# Tuning a nanobody against a Paenibacillus DUF3887 protein

The starting design was a 124-residue nanobody lying across the β-strands of its target, a DUF3887 domain-containing protein from Paenibacillus. Nothing was measured in the lab: every structure and outcome here is a computed prediction.

Target sequence: MYRTAMLGMLLSLTVLTGACSVKDDSHGQDPVPSDQIDYRDSSGASDVMNAYEESMVEAINKNRFSLVEGLLDPEGPLYKEQQGLVRRLSGKDIKEKLIRYQIMNIQKINGEYKFYIIEKIGIYYPEGKSMVNEYEWIYTVKQHPVTNAFKVFSIERWE

Starting nanobody: EVQLLESGGGEVQPGGSLRLSCAASGFTFSSSFMSWYRQAPGKQREWVSIINYGGRTAYAESVKGRFTISRDNAKNTLYLQMSSLRAEDTAVYYCARLRNDGNYLYVESAAAYWGQGTLVTVKP

Backbone model:
């Protein structure tokens, strides 16, 4: 199993639409099919997911798990895994950069949000070696039944 | 010019199987994420499955275990093997090429090109 996905920032949103694509005619008003939801209808979950992606690299690079801790469900497996990852990478003086991430699809199933995400991560070793890895992940985001807070709970690979 | 040409749709009994194909041209197929979508009458188009350029896949929960996406990069062809078909699978099925550059927030907004679709009808 690959190490948990890493992130970094950025922001560049230069999406070139050079496509002869069929336009999506029904704008936001139509019911979301079955178990799939529009990104714009997932704002609470997507906000937490975006914040996780943008904060995780900083947590690693600064050896400061607290920067991402509040976004993770403490009862989920990802919390301990990411806490360990911050410790391991910082202890080896390994730095990361989130080159980009892309949310490919969002499914809501039984109150849980599954985010299908592609991440491209730059990895920098203290001896000067670097590499670029691309990961395909499914993140589960849960909403707490009492507080209604959204937290990232777990991660899986695409098949 | 980018072209995506779906085929293999038709009528089938419940529990039956069909294999859809999408012939691609006008772009570098082997370096593209490819996907299947479907649209039932009166409903929004929904995602079915996606495959990256290295063969890693993901599925909508409604089709997982019944449908298999695959690709043949030598033939520039995308496939969808459908099994255990149900009435709710009745739809027009579309092949889509997805962008693999830049930032985008969900698959449908990242679709660069769509085919014209092939109709699958599962008879009651």
């Amino acid at each position: 199993m690959y190490r948990t996905a890493m992130l970094g920032m950025l922001l560049s949103l230069t999406v070139l639409t050079g496509a002869c694509s069929v336009k999506d005619d029904s704008h936001g008003q139509d019911p979301v099919p079955s178990d799939q939801i529009d990104y714009r209808d997932s704002s609470g979950a997507s906000d937490v997911m975006n914040a996780y992606e943008e904060s995780m690299v900083e947590a690693i690079n600064k050896n400061r798990f607290s920067l991402v801790e509040g976004l993770l469900d403490p009862e989920g497996p990802l919390y301990k895994e990411q806490q360990g990852l911050v410790r391991r990478l910082s202890g080896k003086d390994i730095k990361e950069k989130l080159i980009r991430y892309q949310i490919m699809n969002i499914q809501k199933i039984n109150g849980e949000y599954k985010f299908y995400i592609i991440e491209k991560i730059g990895i920098y070793y203290p001896e000067g070696k670097s590499m670029v890895n691309e990961y395909e992940w499914i993140y589960t985001v849960k909403q707490h039944p009492v507080t209604n807070a959204f937290k990232v709970f777990s991660i899986e690979r695409w098949e | 010019e980018v072209q995506l040409l779906e085929s293999g749709g038709g009528e089938v009994q419940p529990g039956g199987s069909l294999r859809l194909s999408c012939a691609a041209s006008g772009f570098t197929f082997s370096s593209s994420f490819m996907s299947w979508y479907r649209q039932a009458p009166g409903k929004q188009r929904e995602w079915v499955s996606i495959i990256n350029y290295g063969g890693r896949t993901a599925y909508a929960e409604s089709v997982k275990g019944r449908f298999t996406i695959s690709r043949d990069n030598a033939k520039n062809t995308l496939y969808l093997q459908m099994s255990s078909l149900r009435a709710e699978d009745t739809a027009v099925y579309y092949c889509a090429r997805l962008r693999n550059d830049g930032n985008y927030l969900y698959v449908e907004s990242a679709a660069a090109y769509w085919g014209q679709g092939t109709l699958v009808t599962v008879k009651p």

Residues are numbered sequentially along each chain, not by an antibody scheme. The nanobody's Phe33, Trp47, Ile50, Ala58 and Leu98 covered a hydrophobic patch formed by target Met104, Tyr116, Ile118 and Trp158. Beside it, CDR2 made polar contacts with an acidic rim of target Glu134, Glu136 and Glu159, while CDR3 ran along the target strand from Arg100 to Met104. Each mutant was built on the best design so far, called the parent sequence.

## CDR2, the hydrophobic patch and its rim

With Ala58Phe and Val107Gly swapped in, the nanobody ended up a far weaker predicted binder. Its Ala58 had nestled against target Tyr116 and Trp158, while its Val107 only grazed target Met104 and Asn105. The mutant could not be placed reliably. A phenyl ring may not fit where a methyl group sat, though glycine could also have loosened CDR3.

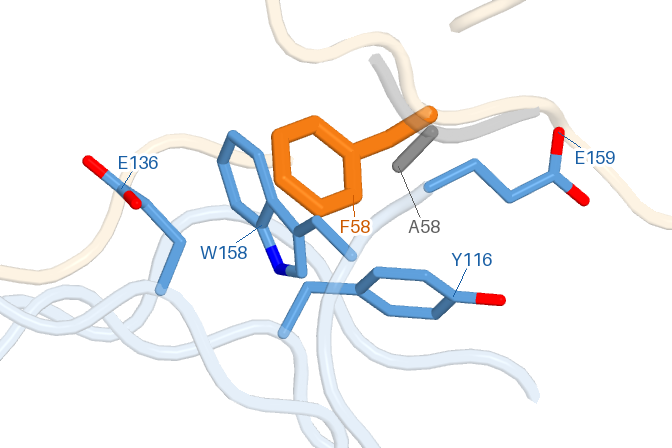
Ala58Phe laid onto the parent's pose near target Tyr116 and Trp158, with the old side chain gray, the new one orange and target residues blue. Here and below, any dashes link polar atoms that lie close in one sampled model; the discussion ignores those that don't recur across predictions.

The predicted binding call for Ile50Leu, Arg99Gly and Tyr113Arg was a heavy loss. Of the three original residues, only Ile50 had steadily touched the target, at Met104 and Trp158. No convincing complex emerged to show what the replacements did.

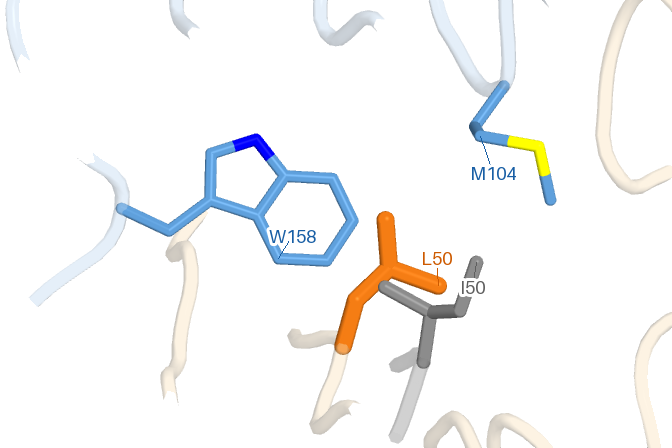
Ile50Leu from the triple mutant, beside target Met104 and Trp158.

Ile50Leu alone amounted to a severe downgrade in modelled binding. The pose was again unresolved, so this mutation was enough to do comparable damage. Leucine matches isoleucine in size but branches one carbon farther out, which suggests that the fit against target Met104 and Trp158 depended on shape as well as hydrophobicity.

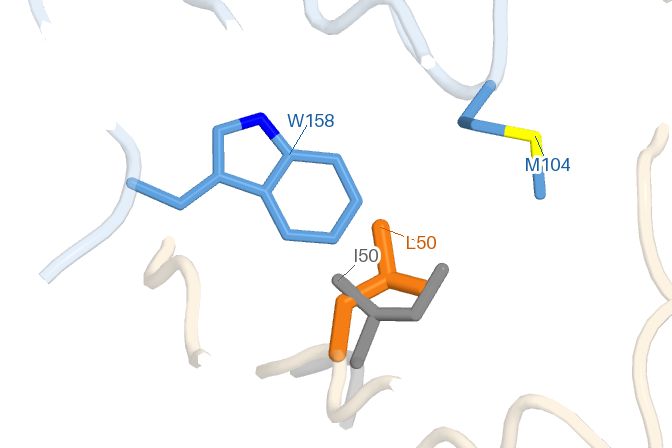
The single Ile50Leu mutation, with target Met104 and Trp158.

Swapping in Asn52Arg, Thr57Arg and Leu98Gln left a weaker predicted binder. The nanobody's Arg52 replaced a hydrogen bond to target Glu136 with salt bridges to Glu134 and Glu136, and its Arg57 kept the backbone bond to target Glu159. However, Gln98 gave up leucine's packing against target Met104, the pose moved, and the nanobody's Lys64 lost its salt bridge to Glu159. The new charge pairs apparently did not cover those costs.

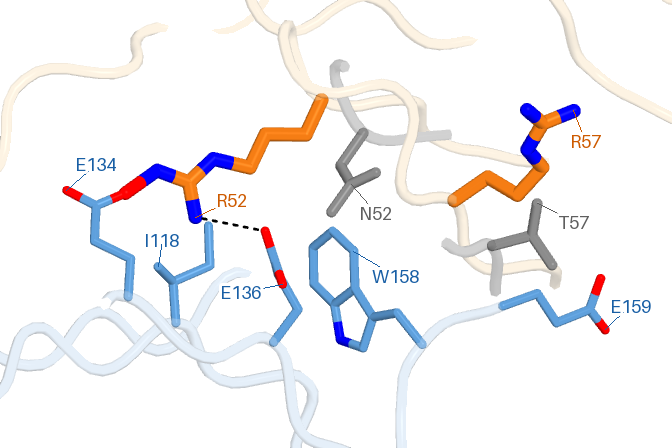
Asn52Arg and Thr57Arg near target Glu134, Glu136 and Glu159.

## CDR3 along the target strand

For Asn100Asp with Val107Tyr, the computed call was a gain in binding, and both entered the parent sequence. The nanobody's Tyr107 reached target Tyr39, offering an aromatic surface that valine lacked. Its Asp100 only brushed target Arg100, where asparagine had made a backbone hydrogen bond. The pose also shifted, bringing nanobody Phe33 against target Glu136 and shedding contacts with target Gln102. The new ring is a plausible cause, but neither mutation was tested alone.

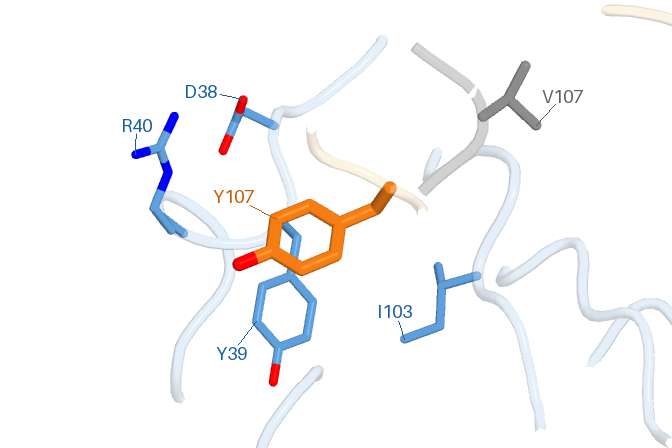
Val107Tyr near target Asp38 and Tyr39, with the old nanobody laid onto the new pose.

Leu105His was best read as neutral for predicted binding. The nanobody's Leu105 no longer had a steady partner, and histidine settled against target Tyr39. That extra contact brought no clear benefit, so leucine stayed.

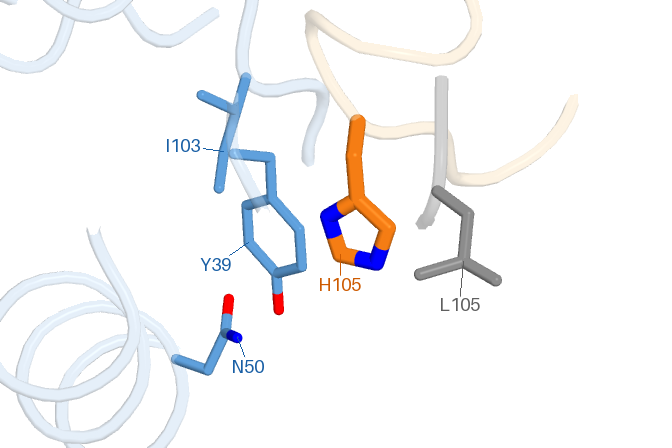
Leu105His with target Tyr39, Asn50 and Ile103.

With Ala58Leu, Tyr106Phe and Tyr107Ser in place, the nanobody was expected to bind far more weakly. In the parent sequence, Tyr106 had rested on target Gln102 and Tyr107 on target Tyr39; the mutant had no dependable pose. Once again a larger residue at nanobody position 58 accompanied a collapse, hinting at crowding without isolating it.

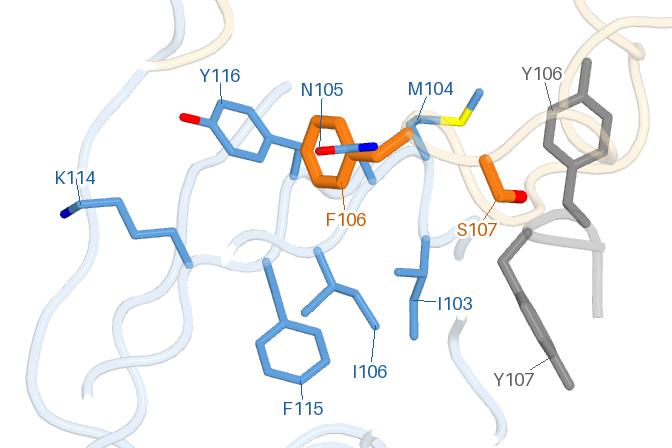
Tyr106Phe and Tyr107Ser laid onto the parent's pose, near target Ile103, Met104 and Asn105.

The modelled verdict on Asp100Gln, Gly102Gln and Ala110Met was a loss of binding. The nanobody's new Gln102 made a backbone hydrogen bond with target Gln102, which its Gln100 only skimmed. Its Met110 lay on target Met104, as alanine had. Nanobody Phe33 slipped off target Glu136, but the local contacts did not clearly explain the loss.

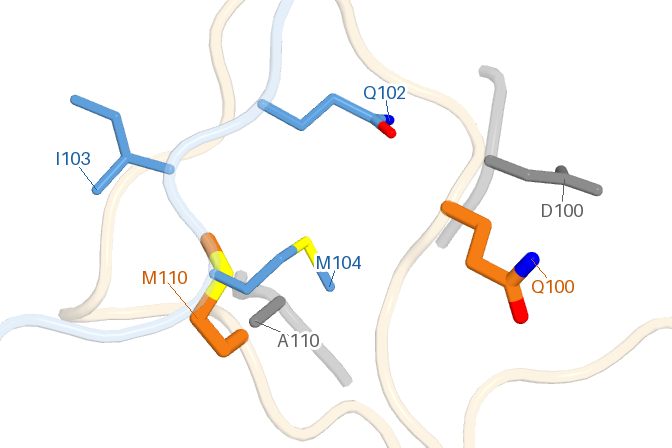
Ala110Met and Asp100Gln alongside target Gln102, Ile103 and Met104.

Arg99Gln, Tyr104Phe and Leu105Phe together counted as a downgrade to predicted binding. The nanobody's Gln99 stayed at the fringe of target Gln102, its Phe104 leaned on that same residue, and its Phe105 made only glancing contacts. These changes offered no obvious explanation, and the parent sequence was kept.

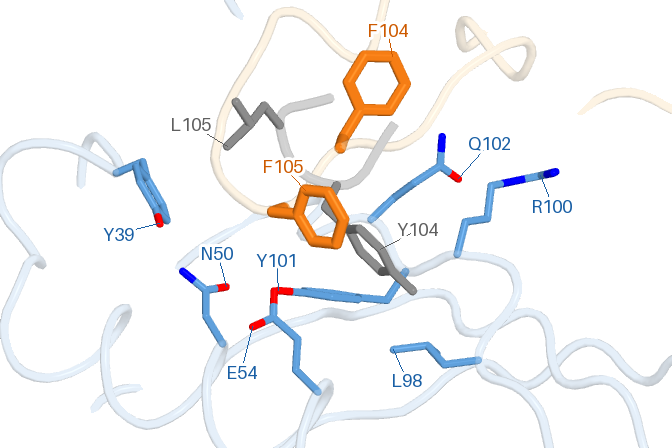
Tyr104Phe and Leu105Phe near target Tyr39, Tyr101 and Gln102.

## CDR1 and the neighboring loops

Swapping in Phe33Tyr made a stronger predicted binder, which became the parent sequence. The ring kept its place against target Ile118, Glu136 and Trp158 and added a hydrogen bond to Glu136. Tyrosine seems suited to this boundary, with a ring for the hydrophobic patch and a hydroxyl for the acidic rim.

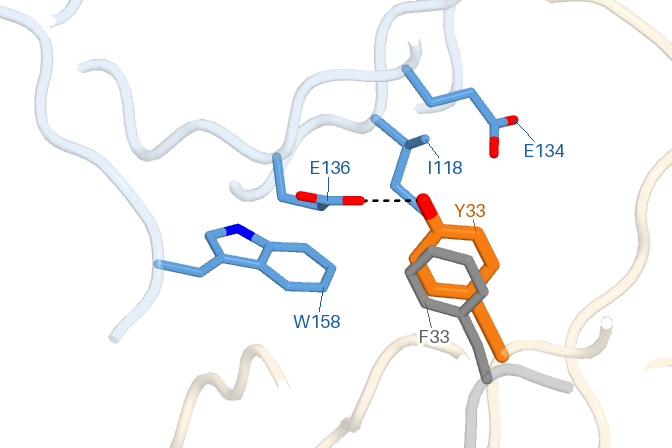
Phe33Tyr among target Ile118, Glu134, Glu136 and Trp158.

The computed binding call for Asp100Gln was essentially no change. In the current parent sequence, Asp100 made a backbone hydrogen bond to target Arg100, and glutamine did the same, as might be expected of a main-chain contact. Aspartate was retained.

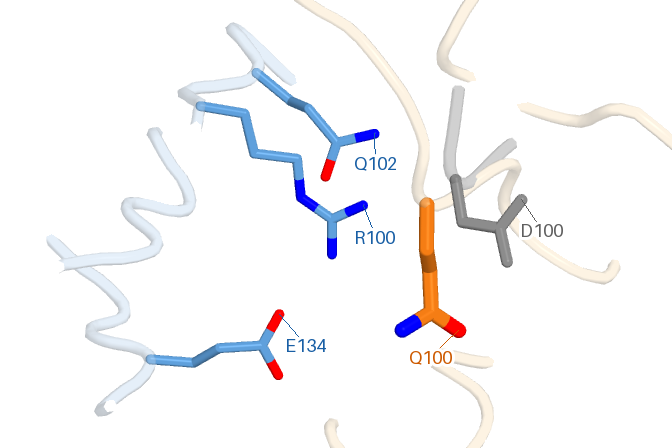
Asp100Gln with target Arg100, Gln102 and Glu134.

Tyr33Leu came out as a major downgrade in expected binding. The nanobody no longer took up a well-defined position. Leucine is hydrophobic, but it lacks both the flat ring that had met target Ile118 and Trp158 and the hydroxyl that had reached Glu136.

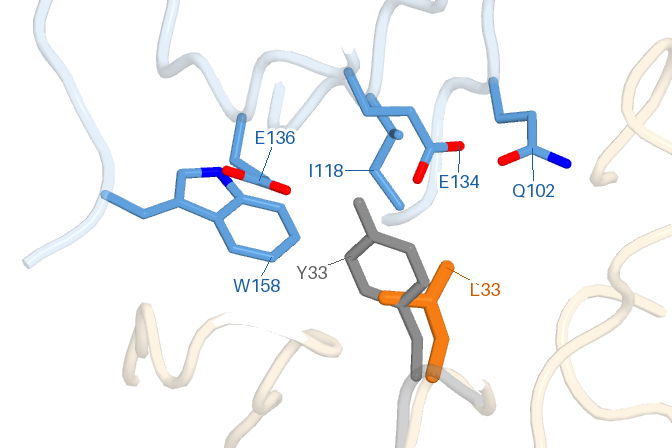
Tyr33Leu laid onto the parent's pose, near target Ile118, Glu136 and Trp158.

Given Tyr33His, Arg56Lys and Leu105Pro, the nanobody ended up a much weaker binder in the prediction. Its His33 held on to target Ile118 alone. Its Lys56 still lay against target Glu136 and Trp158, but without arginine's salt bridge to the former or hydrogen bond to the latter's backbone. Its Pro105 met target Tyr101 in a shifted pose. The thinner network around Glu136 probably mattered, although the three effects could not be separated.

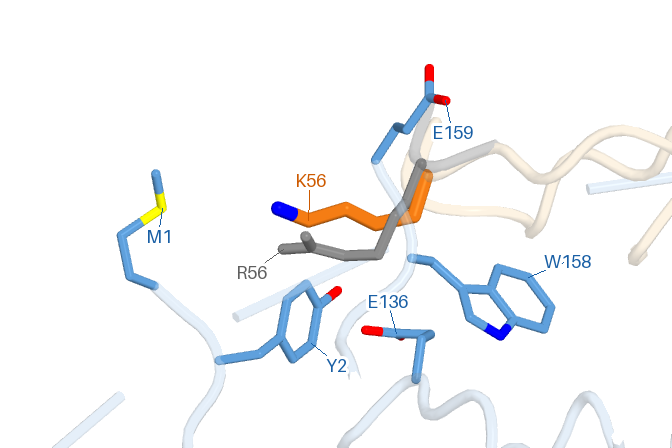
Arg56Lys near target Glu136, Trp158 and Glu159, with the old nanobody laid onto the new pose.

For Tyr33Ser, the call was a steep loss of predicted binding. No trustworthy pose remained. Serine has a hydroxyl, but is presumably too short to reach target Glu136 or cover Ile118 and Trp158.

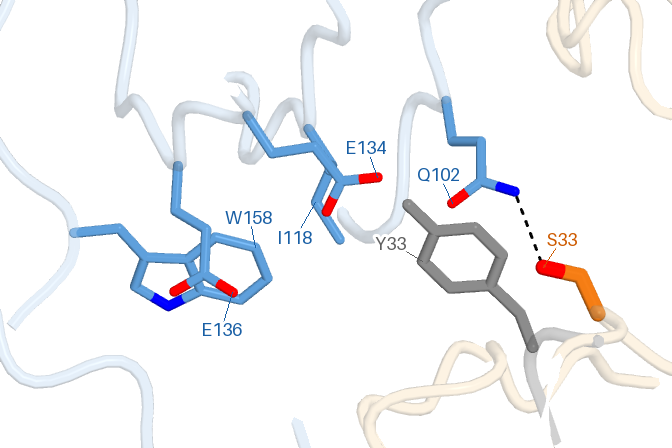
Tyr33Ser laid onto the parent's pose, near target Ile118, Glu136 and Trp158.

Thr57Ala, Asp100Gln and Tyr107Ser added up to an upgrade in modelled binding, and all were kept. The nanobody's Ala57 and Gln100 preserved the backbone hydrogen bonds to target Glu159 and Arg100, respectively. Its Tyr107 had by now been resting on target Asp38, whereas serine found no lasting partner, and its Arg56 lost packing against target Glu136. The contacts did not explain the gain. Since Asp100Gln had been neutral alone, the other mutations or the combination may have been responsible.

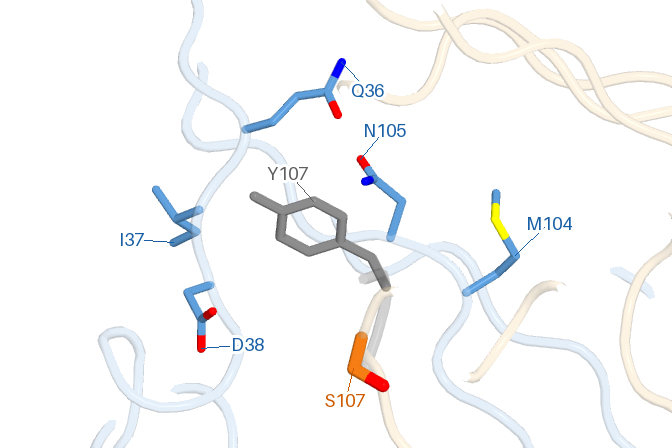
Tyr107Ser near target Gln36, Asp38 and Asn105.

## The whole interface

That mutant was the best design overall, with a confidently modelled interface and far better predicted binding than the starting nanobody. It differed from the start by Phe33Tyr, Thr57Ala, Asn100Gln and Val107Ser.

Final nanobody: EVQLLESGGGEVQPGGSLRLSCAASGFTFSSSYMSWYRQAPGKQREWVSIINYGGRAAYAESVKGRFTISRDNAKNTLYLQMSSLRAEDTAVYYCARLRQDGNYLYSESAAAYWGQGTLVTVKP

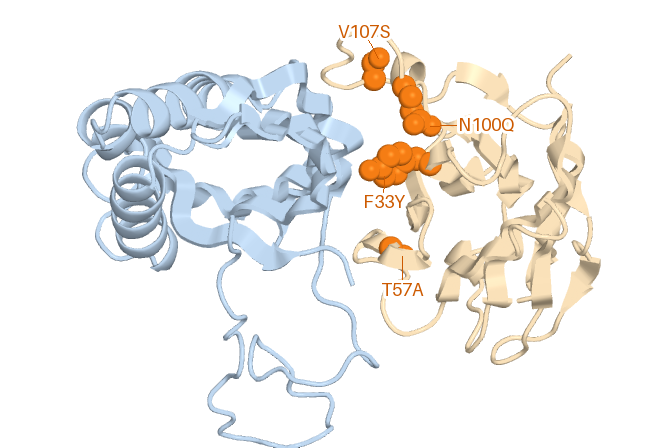
The final complex, with the target pale blue, the nanobody pale orange and side chains that differ from the start as orange spheres.

The predictions favor a close fit on the target's patch of Met104, Tyr116, Ile118 and Trp158. On the nanobody, the clearest preferences are isoleucine over leucine at 50 and a six-membered aromatic ring at 33, ideally tyrosine to reach target Glu136. Evidence from combined mutations also favors a small alanine at 58 and a hydrophobic leucine at 98.

At the acidic rim, the favored nanobody keeps the hydrogen bonds of Asn52 and Tyr53 and the salt bridges of Arg56 and Lys64. Its positions 57 and 100 bond through the backbone and accept more than one side chain, and 107 does not need a ring. The predictions argue against leucine or serine at 33, leucine at 50 and, less certainly, bulk at 58 or lysine at 56. They also gave no dependable reward for extra salt bridges or CDR3 contacts, so preserving the fit around target Trp158 and Glu136 comes first.